User: The target is a bacterial holo-[acyl-carrier-protein] synthase: MILGIGTDILEIKRIKKVFNSEKKLSRIFTEKEIFKSKGKIESLAGYFSSKESFSKALGTGIGEISFKDIEIKNTSLGKPYIKSEKLDKKIKEVFETKNNKVHLSITHSKEYVVTMVIIEGEYK

The starting design is an 82-residue minibinder: SALDDADGLVIYRPVRPDDEDGLARFFRQVLRDLAAYVRRFLGDDELVAELRAAARGGTPEELLREIERFMRRIEEEARRRR

How does it sit?

Model: Its first and third helices lie across the target's strands. In the first, F26 and F41 cover the target's H108–V114 stretch and its I2/I118 patch, respectively. In the third, M71 and E75 meet target G6–I9. Binder loop residue I11 hydrogen-bonds, backbone to backbone, with target I106. All structures and substitution effects here are computed predictions, not measurements.

User: Does the A2L candidate improve binding?

Model: No, a large regression is predicted. Binder position 2 is in a loop and has no stable target contact as alanine or leucine. The binder shifts position, but the contacts don't explain why.

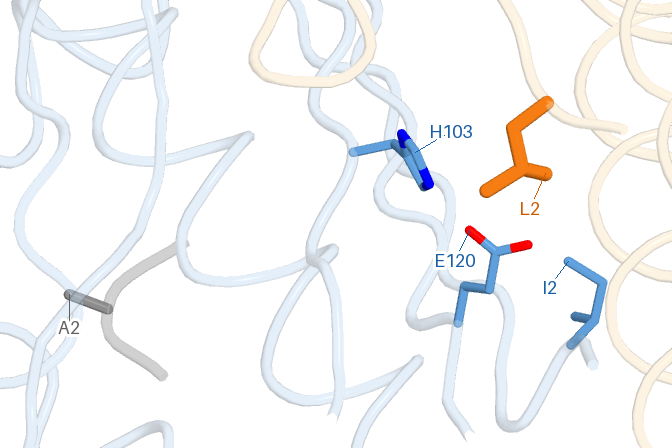
A2L near target I2, H103 and E120, with the old binder overlaid on the new pose; old side chains are gray, new ones orange and target residues blue. Only one of the repeated predictions is pictured each time, with dashes for its possible hydrogen bonds; a bond that most other predictions lack is treated as absent in the text.

User: How would you classify the effect of L9F/I11E on binding?

Model: Increased, by prediction, so this becomes the parent sequence. In the binder's loop, L9 grazes target S105 and I106, whereas F9 brushes K79, P80, L104 and S105. E11 gives up the backbone bond to target I106, keeping only light contact. These contacts offer no clear reason for the gain, and neither substitution can be credited alone.

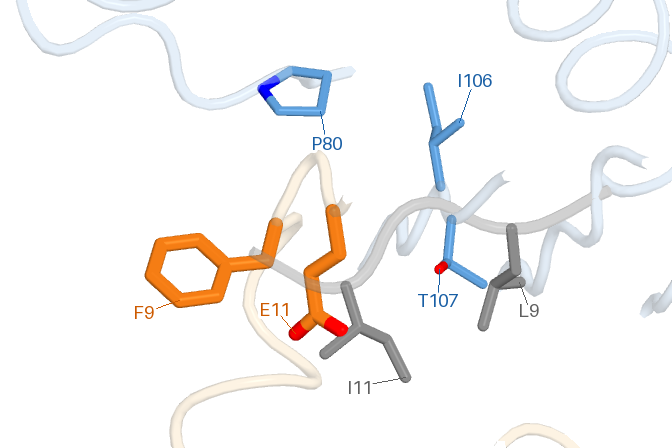
L9F/I11E with target P80, I106 and T107, old binder overlaid.

User: What is the expected outcome of L34F/I74T?

Model: Likely much impaired. On the first helix, F34 presses against target M116, which L34 only skims. On the third, T74 still meets target I5 but offers it a smaller, more polar surface. Binder F27 and L64 lose target I9, despite new loop contacts elsewhere. Crowding or weaker hydrophobic packing could be responsible.

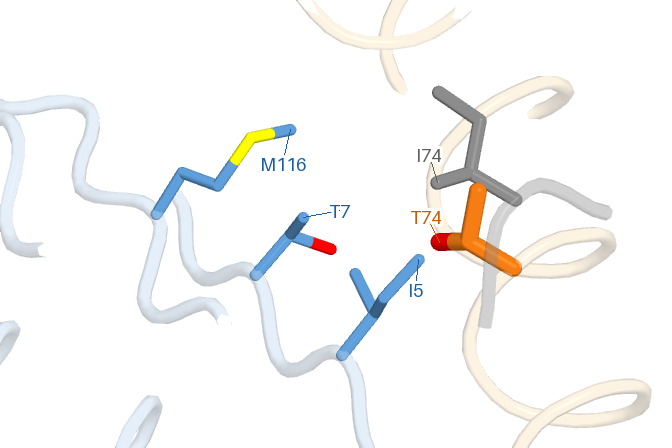
I74T with target I5, T7 and M116.

User: Is A6E/M71L an improvement?

Model: No, it is a predicted regression. In the binder's loop, E6 loses alanine's faint contact with target H103. L71 keeps target T7 and I9 but not D8, while binder F27 and I67 lose I9. Branched leucine may fit this strand less well than flexible methionine, though A6E could contribute.

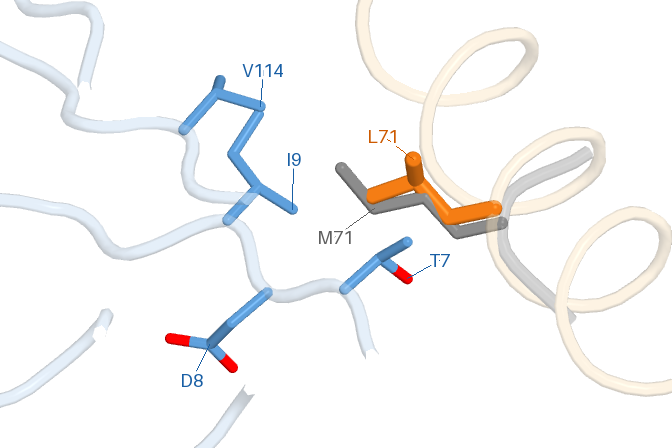
M71L with target T7, D8, I9 and V114.

User: Does Y12E increase or decrease binding, or leave it unchanged?

Model: Predicted binding increases, and Y12E joins the parent sequence. Binder Y12 rests against target H108, while E12 has no lasting contact. This loop position apparently needs no aromatic ring, although the lost contact doesn't itself explain the gain.

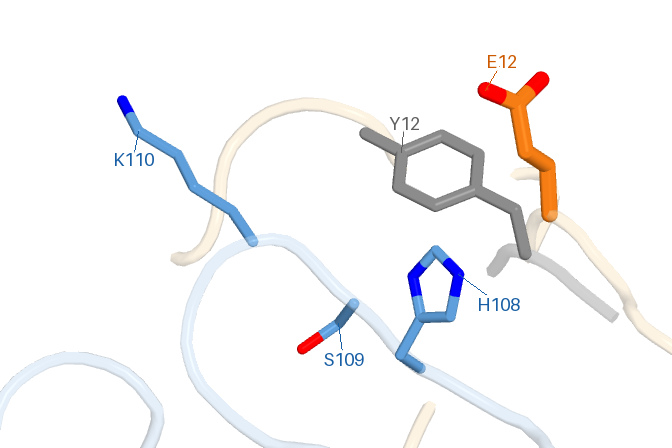
Y12E with target H108, S109 and K110.

User: How should F41L compare with the parent sequence?

Model: Likely impaired. The binder's F41 spans target I2, H103, I118 and E120, but L41 reaches only I118. Binder L3 picks up target H103 and I118, and binder D4 forms a salt bridge with K101, without making up the difference. The patch seems to need the broad ring.

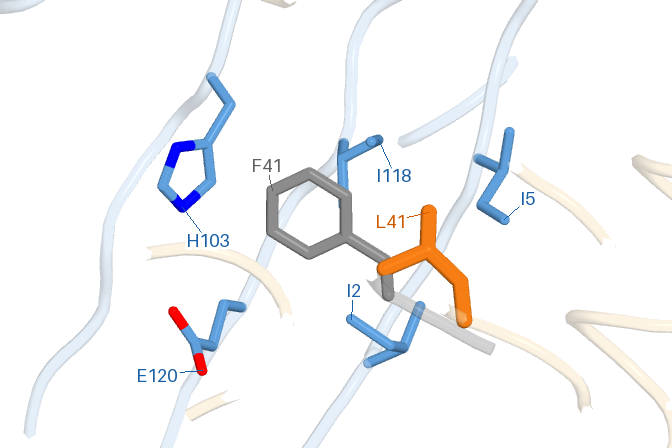
F41L with target I2, H103, I118 and E120.

User: Does D18E/I67V improve binding?

Model: No, predicted binding is neither better nor worse, so the parent sequence stays. Binder D18 skims target K110 and E111, and the longer E18 settles against S109 and E111. On the third helix, the shorter V67 loosens contact with target I9. The effects may be small or may cancel.

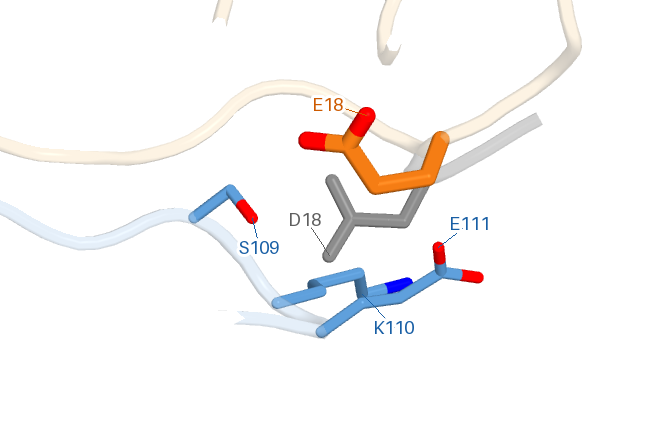
D18E with target S109, K110 and E111.

User: How do you classify R13S/F26M?

Model: Predicted binding is sharply decreased, and the binder moves. Its loop residue 13 loses light contact with target T107 and H108. F26 covers target T107, H108, S109 and V114, whereas M26 meets S109 and Y112. Losing the ring's flat surface is a plausible cause, but it isn't separated from R13S.

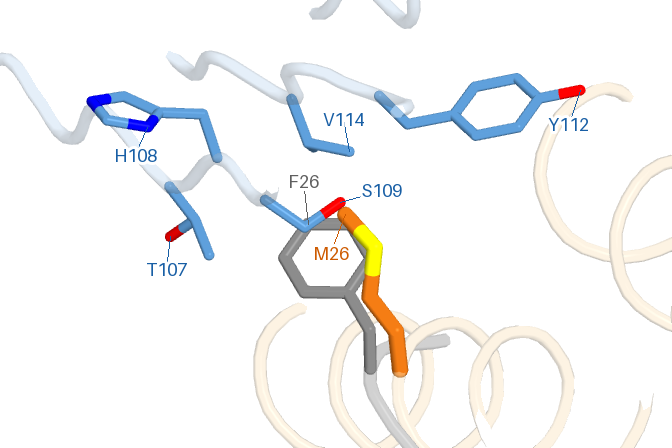
F26M with target T107, H108, S109, Y112 and V114.

User: What is expected of M71I?

Model: Likely severely impaired. Like leucine, isoleucine here keeps target T7 and I9 and drops D8. The pose also changes, and binder Y37 leaves target S105. Both branched replacements fare poorly, suggesting that methionine's slender, flexible chain suits this strand.

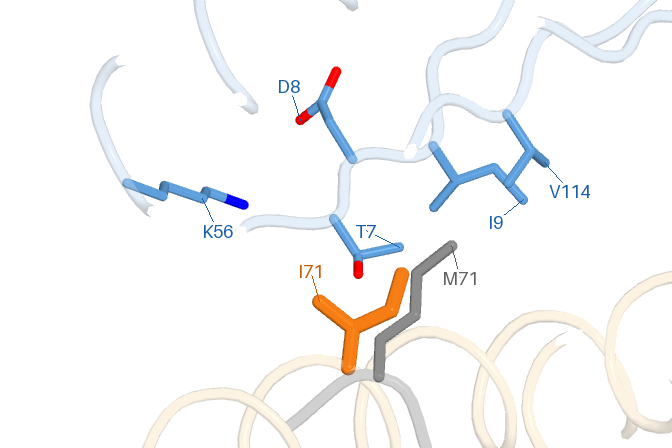
M71I with target T7, D8, I9, K56 and V114.

User: Is R25E an improvement?

Model: No, it is predicted to be neutral and isn't kept. This first-helix position has no steady target contact with either residue, which probably explains why reversing its charge matters little.

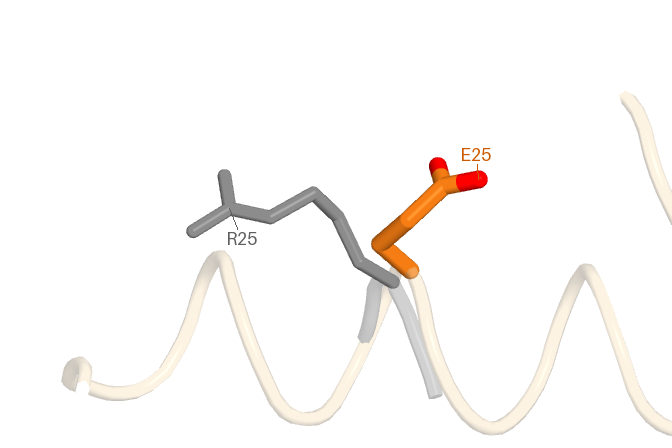
R25E, with no target residue close enough to draw.

User: Which way does E11S/R82F move binding?

Model: It is greatly decreased in the prediction. Binder residue 11 stays in light contact around target I106. The terminal R82 hydrogen-bonds to the backbone of target L3 and lies against L3 and F95, whereas F82 cannot donate that side-chain bond and meets I2 instead. The binder shifts, and its L42 loses target I5. The missing bond may matter, though E11S is also present.

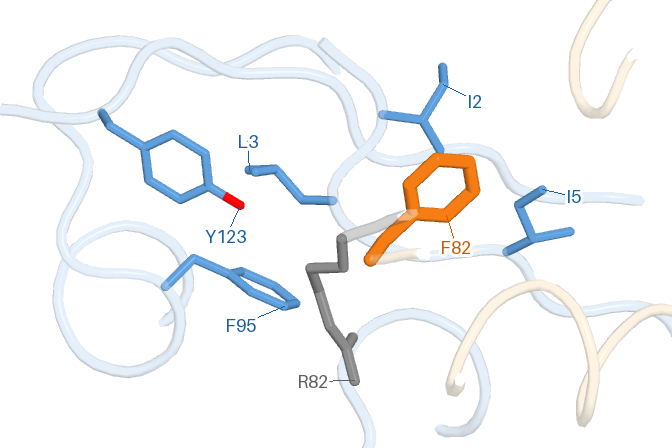
R82F with target I2, L3, I5, F95 and Y123.

User: How should D5E fare?

Model: Likely comparable to the parent sequence, which stays. Binder loop residue D5 just brushes target K79, and E5 has no consistent contact. That glancing approach seems to contribute little.

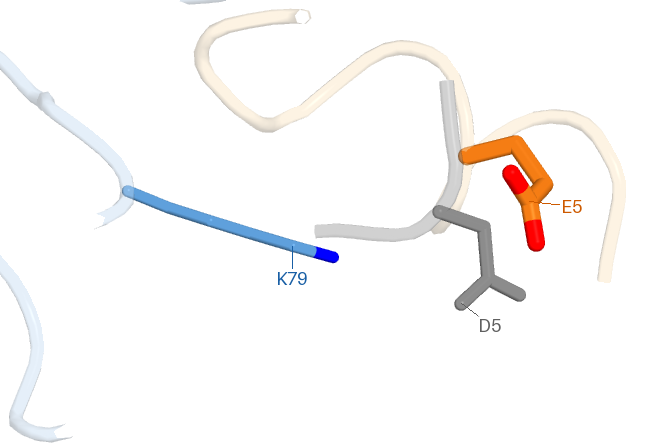
D5E with target K79.

User: Does L3F/A78Y improve binding?

Model: No, a large regression is predicted. Binder loop residue 3, previously free, now meets target K101, E120 and G121. On the third helix, A78 touches target I5, while Y78 spreads over I2–I5 and hydrogen-bonds to the backbone of I2 and L3. Binder R82 loses its packing against target L3, perhaps crowded by tyrosine. More contact need not mean a better fit, though either substitution could be responsible.

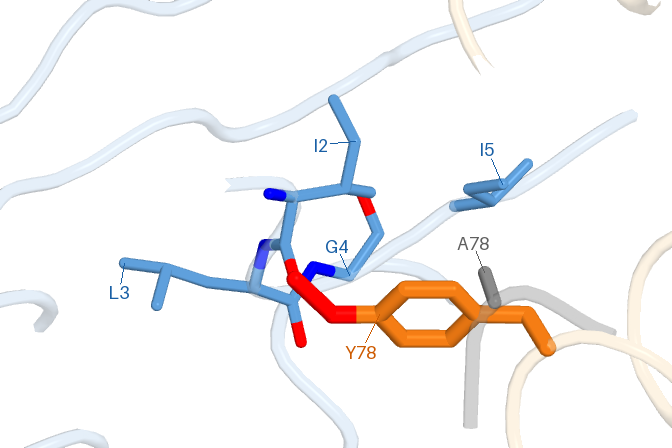
A78Y with target I2, L3, G4 and I5.

User: How would you classify L64V?

Model: Unchanged, by prediction, and not carried forward. On the third helix, L64 touches target I9 and Y112, and the shorter V64 reaches neither. Binder E68 moves against I9, possibly compensating.

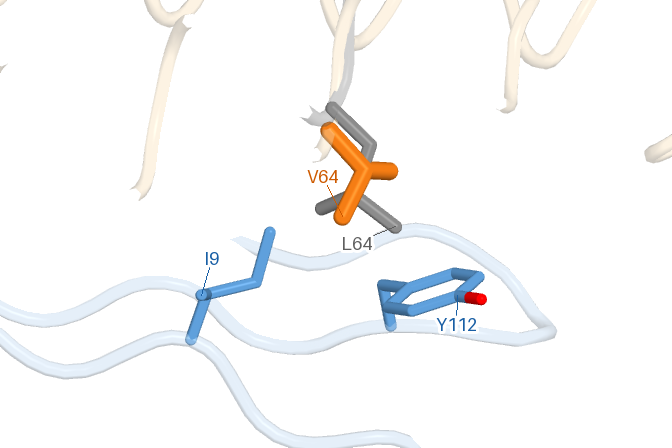
L64V with target I9 and Y112.

User: What is the expected outcome of D4Q?

Model: Likely comparable, so the parent sequence stands. The backbone of binder D4 hydrogen-bonds to target K79, while Q4 makes no steady contact. That loop bond appears dispensable.

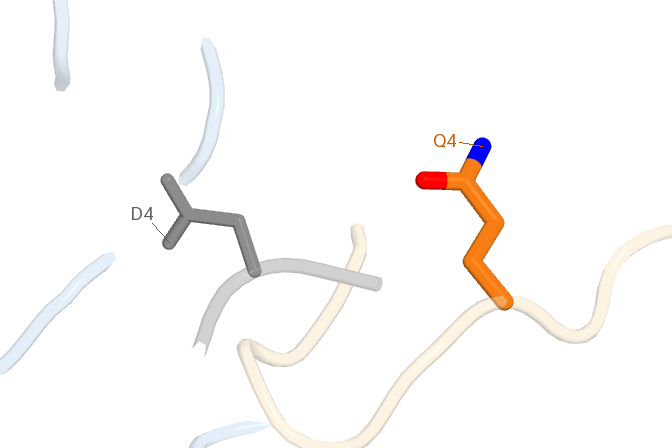
D4Q with the old binder overlaid and no target residue close enough to draw.

User: Is D18E/Y37V an improvement?

Model: Yes, a predicted improvement, and both substitutions enter the parent sequence. Where D18 only grazes the target loop, E18 hydrogen-bonds to S109 and the K110 backbone, despite E111's like charge nearby. On the first helix, Y37 lies over target S105 and M116, while V37 meets I118, and binder F9 settles against S105. Glutamate's reach and valine's compact hydrophobic shape may both help. D18E was neutral alongside I67V, but neither substitution is tested alone.

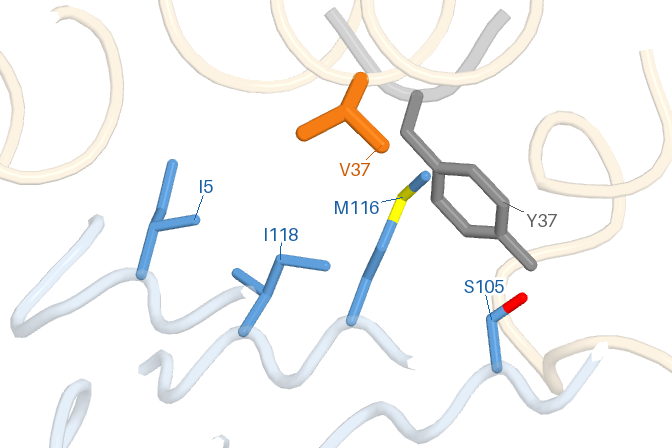
Y37V with target I5, S105, M116 and I118.

User: How do you classify L3K/I67A?

Model: Predicted binding is unchanged, and neither is kept. Binder residue 3 stays clear of the target, and A67, like valine earlier, only skims target I9. Binder F26 gains target Y112, while F27 loses I9 and M71 loses D8. That suggests the D8 contact alone doesn't explain methionine's advantage.

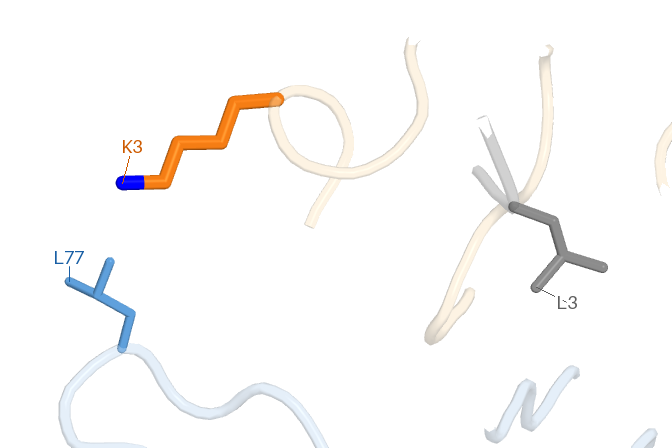
L3K with target L77, old binder overlaid.

User: How should F9L/E68D compare?

Model: Likely comparable, leaving the parent sequence in place. Restoring leucine at binder position 9 removes the contact with target S105, and either acid at third-helix position 68 only brushes target I9. The F9 ring seems unnecessary in this setting.

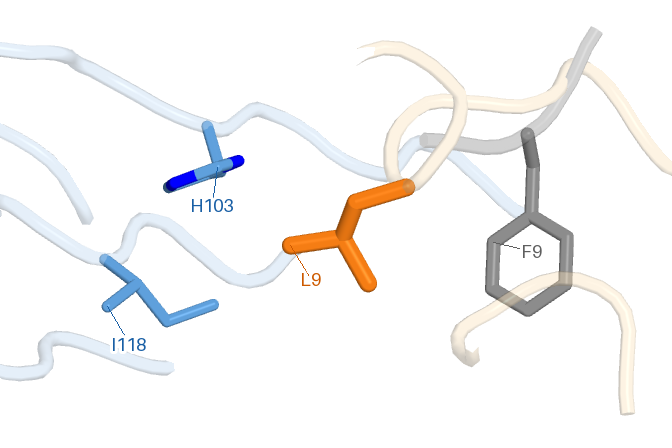
F9L with target H103 and I118, old binder overlaid.

User: Does F9L/V37G improve binding?

Model: No, a regression is predicted. Binder position 9 again loses target S105, and G37 has no side chain to meet I118. The pose changes, and binder L34 leaves target M116. Since F9L was tolerated with E68D, glycine is the likelier cause, as it removes packing and tends to destabilize helices.

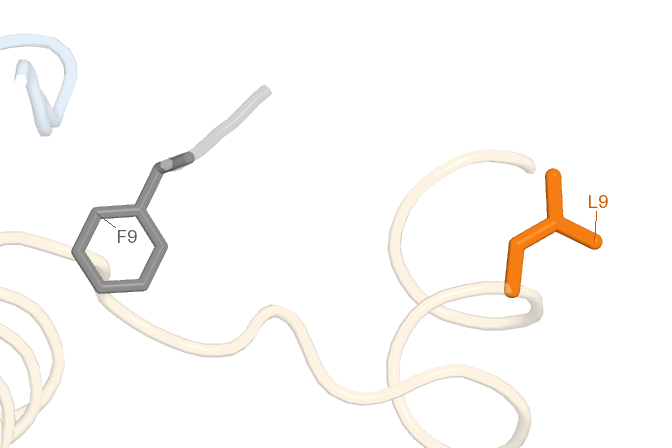
F9L with the old binder overlaid and no target residue close enough to draw.

User: Which design is best overall?

Model: The one carrying L9F/I11E/Y12E/D18E/Y37V, which is predicted to bind far better than the start, with a confidently modelled interface: SALDDADGFVEERPVRPEDEDGLARFFRQVLRDLAAVVRRFLGDDELVAELRAAARGGTPEELLREIERFMRRIEEEARRRR

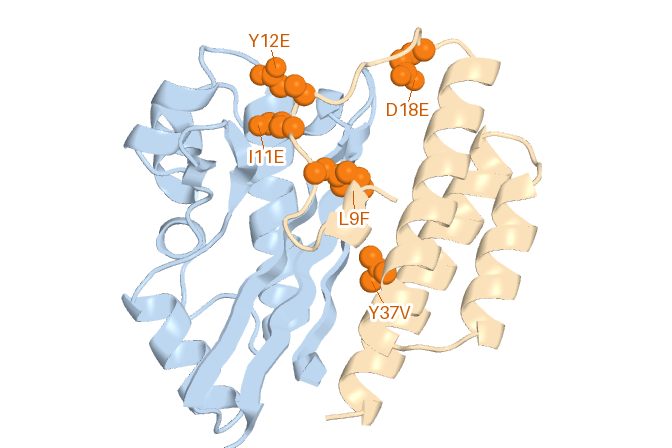
The final complex, with the target pale blue, the binder pale orange and side chains that differ from the start as orange spheres.

User: What does this target want from a binder?

Model: The predictions favor hydrophobic helix faces fitted closely to its strands. The clearest preferences are binder F41, an aromatic ring over target I2, H103 and I118, and M71, an unbranched chain along target T7–I9. Paired substitutions also suggest keeping an aromatic F26 near target H108 and V114, moderately sized hydrophobic residues at 34, 37 and 74, and a small A78 against target G4 and I5.

Polar groups complete the modelled interface: binder E18 bonds to target S109 and K110, E75 to T7, and R82 to the L3 backbone. Glutamate is favored over tyrosine at binder position 12, while 4, 5, 25, 64 and 67 tolerate the replacements tried.

The predictions argue against branching at 71, shrinking 41 and placing leucine at 2. Less certainly, they disfavor glycine at 37, added bulk at 34 or 78, and losing the arginine at 82.